Reshaping a minibinder interface against ribosomal-protein-alanine N-acetyltransferase

A methionine lies on a helix of ribosomal-protein-alanine N-acetyltransferase from Bacillaceae, offering a nonpolar foothold between acidic neighbours. This enzyme was the target of a 91-residue minibinder. The structures and binding effects described here were all computed by structure prediction, and none was measured.

Target sequence: MNTIMKGLPNLETEHFHLRKINTDDIPAIFDYGSNPNVSKQVSWETHQTVADTRVFVDMIVEGYEQGTKALWGMELKSTGKLVGTIDFVTIQERHGNAEIGYVLSEECWGKGYMTEAARRIITYGFEELQLERIQARCFIENEGSARVMEKVGMLFEGTMRSAMFAKGKFHDLKMFAIVSEDYLKCRNNKRQSCE

Starting binder: QEELGRQTFLKLRAAYAAVVALNEQVDGMTPAEARAAFAEVLRLKQAVLDFVEEHGLNPLFKHDARSIADQGEDILQEFLAEEARKRRRRQ

The predicted pose of the binder on its target:
Amino acid sequence: MNTIMKGLPNLETEHFHLRKINTDDIPAIFDYGSNPNVSKQVSWETHQTVADTRVFVDMIVEGYEQGTKALWGMELKSTGKLVGTIDFVTIQERHGNAEIGYVLSEECWGKGYMTEAARRIITYGFEELQLERIQARCFIENEGSARVMEKVGMLFEGTMRSAMFAKGKFHDLKMFAIVSEDYLKCRNNKRQSCE
Amino acid sequence: QEELGRQTFLKLRAAYAAVVALNEQVDGMTPAEARAAFAEVLRLKQAVLDFVEEHGLNPLFKHDARSIADQGEDILQEFLAEEARKRRRRQ
Repeated sequence: MNTIMKGLPNLETEHFHLRKINTDDIPAIFDYGSNPNVSKQVSWETHQTVADTRVFVDMIVEGYEQGTKALWGMELKSTGKLVGTIDFVTIQERHGNAEIGYVLSEECWGKGYMTEAARRIITYGFEELQLERIQARCFIENEGSARVMEKVGMLFEGTMRSAMFAKGKFHDLKMFAIVSEDYLKCRNNKRQSCE
Repeated sequence: QEELGRQTFLKLRAAYAAVVALNEQVDGMTPAEARAAFAEVLRLKQAVLDFVEEHGLNPLFKHDARSIADQGEDILQEFLAEEARKRRRRQ
């Protein structure tokens, strides 16, 4: 766990303000966090009550105060609504490594939004945090998440069999990563996408 | 409901604070001290698990507690690996 995230900056993309969350966001977070279609894509259990969401938000706010939480809320510019989050789930500053995690409200799927936000966080990680490697994992069945990882220039590194127990069963996880050299090549070659 | 949520938060915060303290202090510890600090993280995780089970709360808080403890374990294991490497080079 690392304190480098003190003063987490606001970031911008075409469609999003990427900002810290706060307690005013609880209703929007409960809206997508209580949706079983959203929660089945990730390891955490569906939020059953607003109180569940309040505990989540209070823990994130505590992490901001301790300088240990790098989580951005995705506020959609067109509506002003918080529709998801993206974070560095772990940062190992000594090794220049981080893992990203994210979730997006179901109404926003299929619009390239997650890829857009992930590219911005990856840029921040390499350019501002001087990371060497950024990785992501997803349930093997989560084809949407895997596609986002590929579109942002991550390479598939393998399937981790039975790597996570969640929701009463063991899950296989796909591992993806992008390293700084790959990132710089993609950025400098604007005529070719990073696949 | 709100009181149980508040108590859940406080227990999770205690576990989280113990991991933060371990991370900040581990480089100044002996291996025995680091293991003892991590044992406290595990005790605090278990307090969350027990509270959730006792009151039938959402299992997501068990996941949260386990995730916090996993972070503490990662810190401990990286520290122990580095200490073993230093000991080999000195000998």

At the start, that methionine, target Met59, met Phe9, Leu12 and Tyr16 of the binder's first helix. The binder's third helix and the loop before it lay along the target between Glu45 and Val55. Each variant carried one swap in the binder and was compared with the parent, the best design up to that point.

The N58S swap was predicted to impair binding severely. From its loop, binder Asn58 had hydrogen-bonded to target Asp52 and the backbone of Thr46. With serine, the binder could not be placed reliably, perhaps because a short hydroxyl cannot span two partners as an amide can. Asparagine stayed.

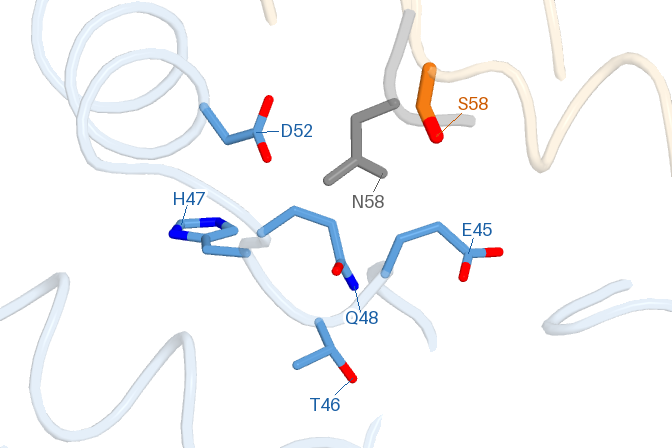
N58S is shown near target Thr46 and Asp52, with the old side chain gray, the new one orange and target residues blue. Throughout, dashed lines are the polar contacts of just the one model drawn; some don't hold up in repeat predictions, and the text doesn't count them.

With H63Q, in the third helix, predicted affinity rose. Histidine had only grazed target Ser43 and Trp44, whereas glutamine hydrogen-bonded to the backbone of Ser43 and Glu45. Its flexible amide probably reached this loop's peptide groups more easily than a rigid ring could. This variant became the parent.

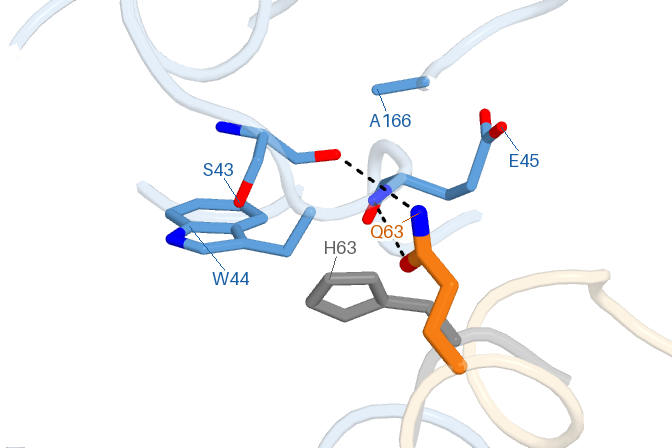
H63Q is shown beside target Ser43, Trp44 and Glu45.

Predicted affinity fell steeply with Q1G. The binder's N-terminal glutamine had rested against target Thr49, and the glycine variant gave no trustworthy complex. Glycine may have loosened the start of the first helix, though one lost contact hardly explains so large an effect. The swap was dropped.

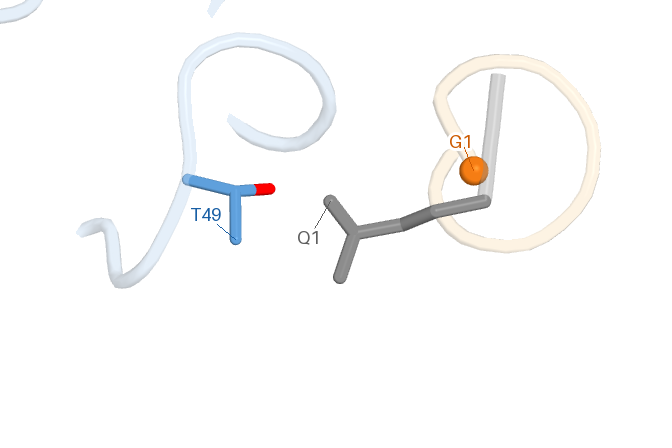
Q1G is shown with target Thr49.

R13F, in the first helix, was predicted to be harmful. Arginine had lain against target Glu62. Phenylalanine also reached Met59 and Gln66, but binder Tyr16 lost its contacts with target Glu62, Gly63 and Gln66. Removing a positive charge beside a carboxylate may have cost more than the added packing returned, and the parent was kept.

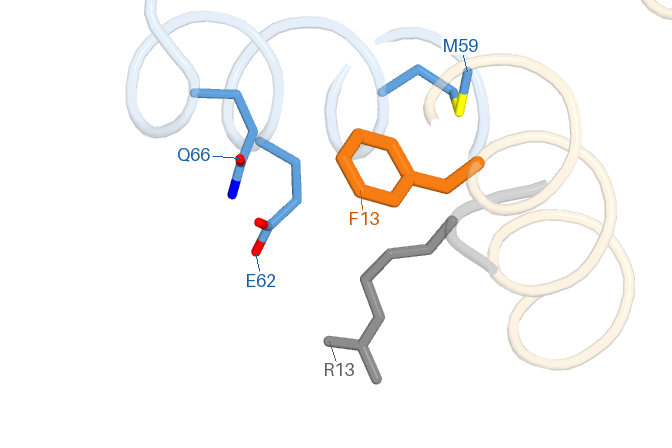
R13F is shown against target Met59, Glu62 and Gln66.

Farther along that helix, E24R was predicted to improve binding. Glutamate had no consistent partner, while arginine hydrogen-bonded to both the side chain and the backbone of target Gln66, a role suited to its length and its hydrogen-bond donors. Elsewhere, binder Glu82 gained a salt bridge with target Arg94. The swap joined H63Q in the parent.

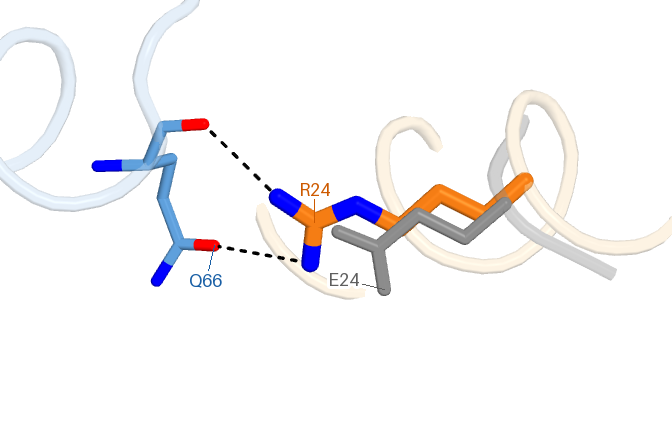
E24R is shown with target Gln66.

For V20Y, predicted affinity decreased sharply. This first-helix valine had fitted against target Met1 and Gln66. Tyrosine met Thr68 instead, and binder Tyr16 came away from target Met59, Glu62 and Gly63. The large ring apparently wedged the helices apart, and valine was retained.

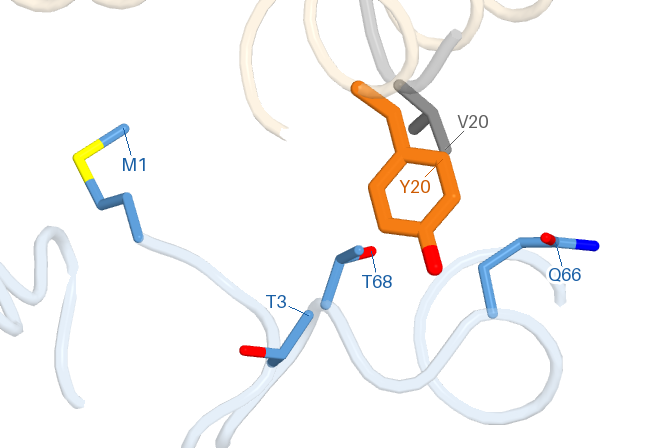
V20Y is shown among target Met1, Gln66 and Thr68.

F61K was predicted to be very harmful. In the third helix, binder Phe61 had covered target Asp52 and Val55, and with lysine no dependable binding arrangement emerged. Although lysine might in principle pair with the aspartate, its charge probably made a poor neighbour for the nonpolar valine. The parent stood.

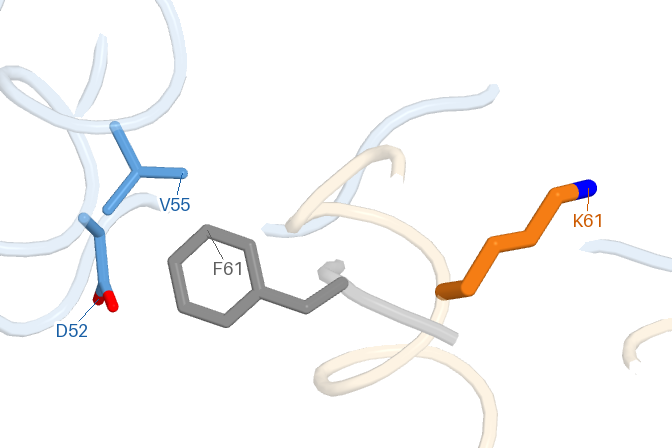
F61K is shown with target Asp52 and Val55.

I68R, also in the third helix, was predicted to impair binding greatly. Isoleucine had only brushed target Met59, and arginine found no lasting partner. The binder shifted, its Leu12 and Tyr16 leaving Met59 while its Glu2 paired with target Arg54. Isoleucine may therefore have supported the nonpolar packing around the methionine, and it was kept.

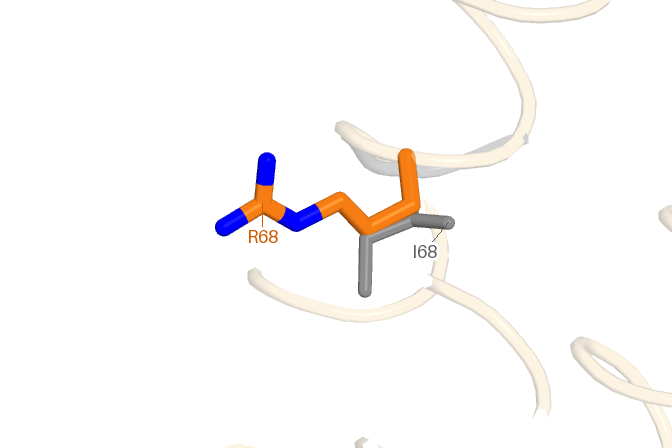
I68R is shown with the old binder laid onto the new pose and no target residue close enough to draw.

Predicted affinity increased with D64M. The third-helix aspartate had made no regular contact, but methionine settled against target Phe56 and Met59. The likely gain came from replacing a charge beside a hydrophobic patch with a pliable, nonpolar chain. Neighbouring binder Gln63 also gained packing against target Trp44 and Glu45. The parent now carried H63Q/E24R/D64M.

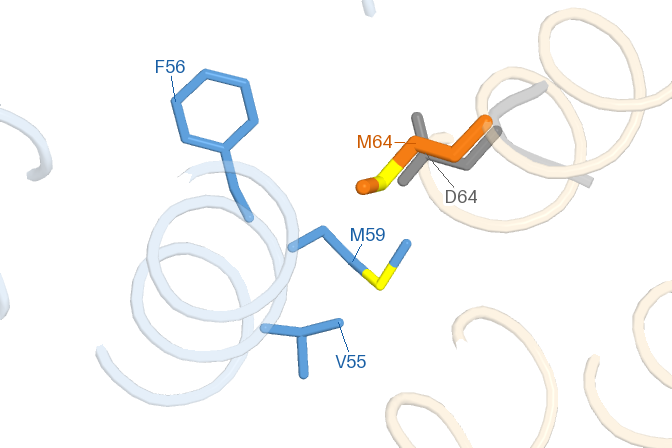
D64M is shown beside target Val55, Phe56 and Met59.

D27Q left predicted affinity essentially unchanged. Neither side chain at this first-helix position engaged the target consistently, so removing the charge presumably mattered little. The swap was not adopted.

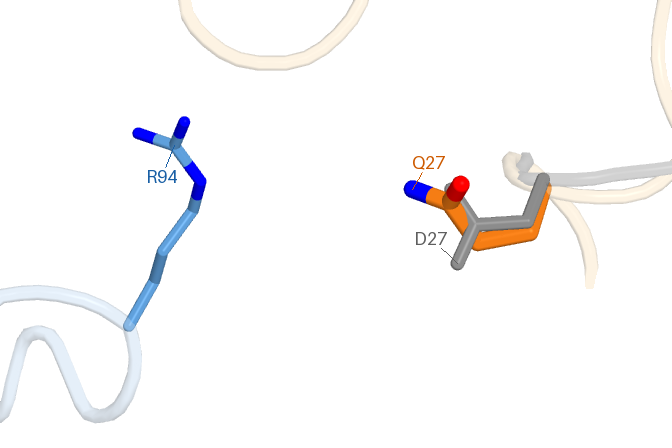
D27Q is shown with target Arg94.

N23Y was predicted to be harmless. Binder Asn23, in the first helix, had no persistent contact in this parent, while tyrosine leaned on target Met1 and Asn2. Chain ends are often mobile, which may explain why packing there brought no advantage. The parent was unchanged.

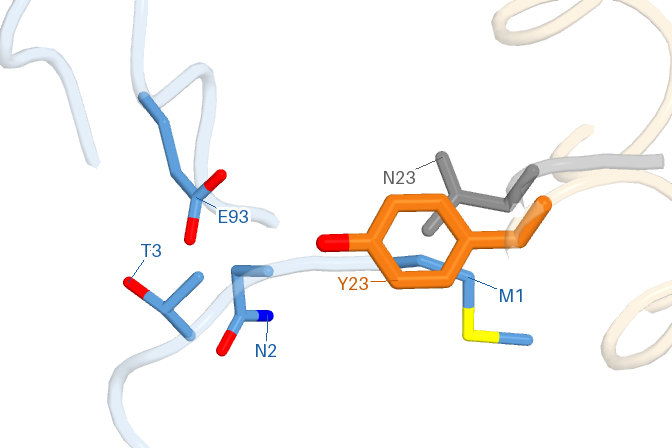
N23Y is shown near target Met1, Asn2 and Thr3.

With F61L, predicted affinity held about level. Leucine gave up phenylalanine's contact with target Asp52 but kept the one with Val55. Set beside the lysine variant, this suggested that nonpolar character mattered more here than an aromatic ring. The parent kept Phe61.

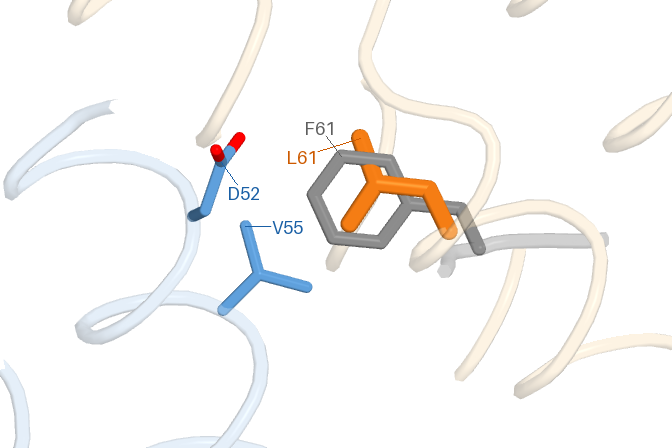
F61L is shown against target Asp52 and Val55.

G5A, early in the first helix, was predicted to be neutral. Glycine had lain just within reach of target Val55, and alanine only skimmed Ala51 and Val55. One methyl group probably buried too little surface to matter, and it was not carried forward.

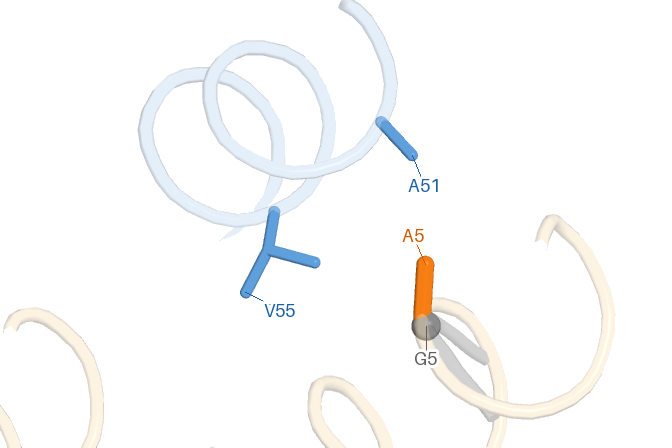
G5A is shown with target Ala51 and Val55.

Predicted affinity hardly moved with E78D, in the third helix. Glutamate had rested on target Arg94 and hydrogen-bonded to His95. The shorter aspartate preserved the His95 bond and made a backbone hydrogen bond with Arg94, apparently an even exchange. Glutamate remained.

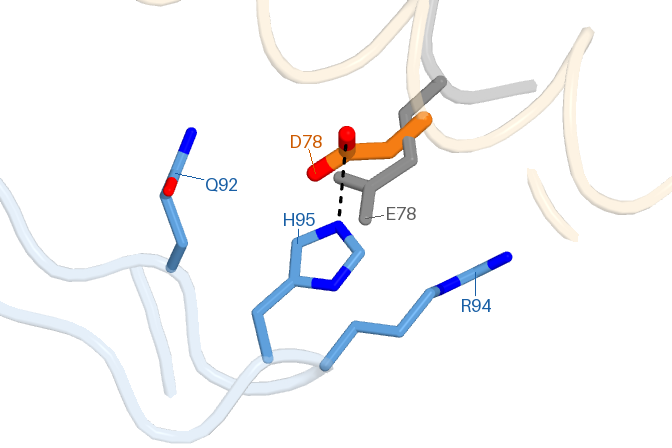
E78D is shown beside target Arg94 and His95.

R13Y caused a large fall in predicted affinity. Tyrosine still touched target Glu62, but binder Tyr16 lost contact with target Gly63, and binder Arg24 lost its bond to the Gln66 backbone. As with phenylalanine, a neutral ring seemed both to forfeit a favorable charge and to disturb the first helix's fit. The swap was discarded.

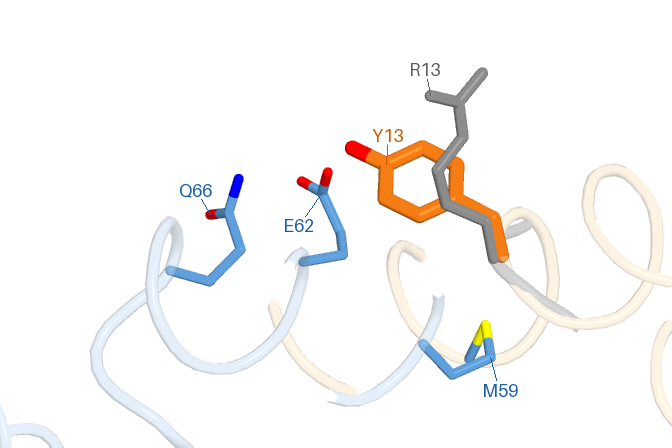
R13Y is shown with target Met59, Glu62 and Gln66.

R13D was predicted to impair binding. Aspartate kept the contact with target Glu62 but brought two negative charges together. All three replacements thus fitted the inference that arginine's charge suited this spot, although no salt bridge was modelled there. Arginine was retained.

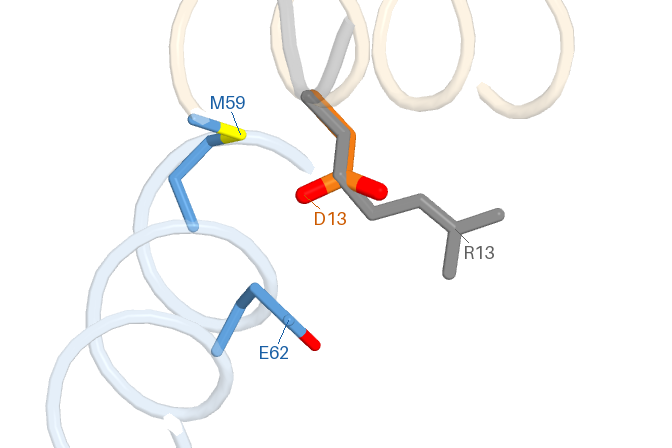
R13D is shown near target Met59 and Glu62.

E78R made little difference to predicted affinity. Arginine lost glutamate's contacts with target Arg94 and His95 and formed no stable ones of its own. Since both shortening and charge reversal were tolerated, this edge of the interface probably contributed little. The parent stayed in place.

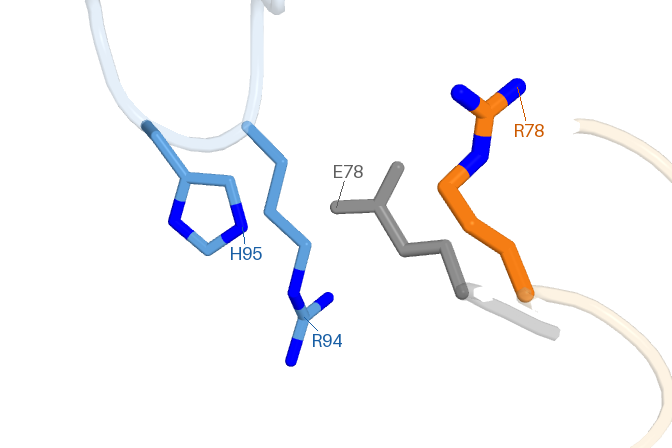
E78R is shown with target Arg94 and His95.

The best design was H63Q/E24R/D64M, which had a confidently modelled interface and was predicted to bind far better than the start.

Final binder: QEELGRQTFLKLRAAYAAVVALNRQVDGMTPAEARAAFAEVLRLKQAVLDFVEEHGLNPLFKQMARSIADQGEDILQEFLAEEARKRRRRQ

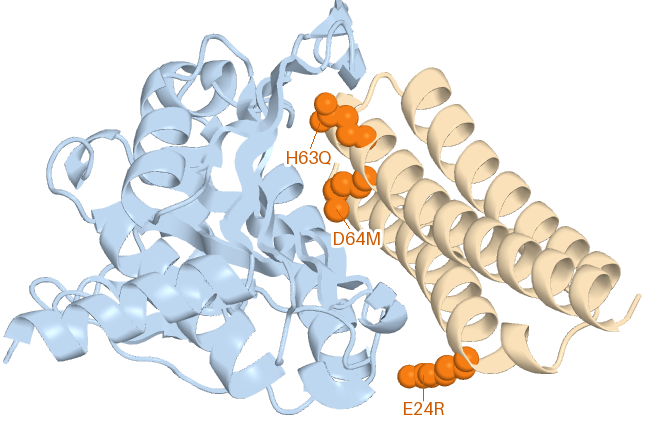
The final complex is shown with the target pale blue, the binder pale orange and the H63Q/E24R/D64M side chains as orange spheres.

Overall, the predictions favored a hydrophobic centre, with binder Phe9, Leu12, Tyr16 and Met64 gathered around target Met59, Met64 also reaching target Phe56, and phenylalanine or leucine at binder position 61 covering target Val55. Around it they favored polar side chains with enough reach: binder Asn58 bridging target Thr46 and Asp52, Gln63 bonding to the backbone of target Ser43 and Glu45, Arg24 bonding to target Gln66, and a positive Arg13 beside target Glu62. Binder positions 5, 23, 27 and 78 tolerated the swaps tried without benefiting. Within the binder, the predictions argued against the charged residues seen at 61, 64 and 68, an aromatic or acidic residue at 13, a bulky ring in place of Val20, and trimming Asn58 to serine or Gln1 to glycine.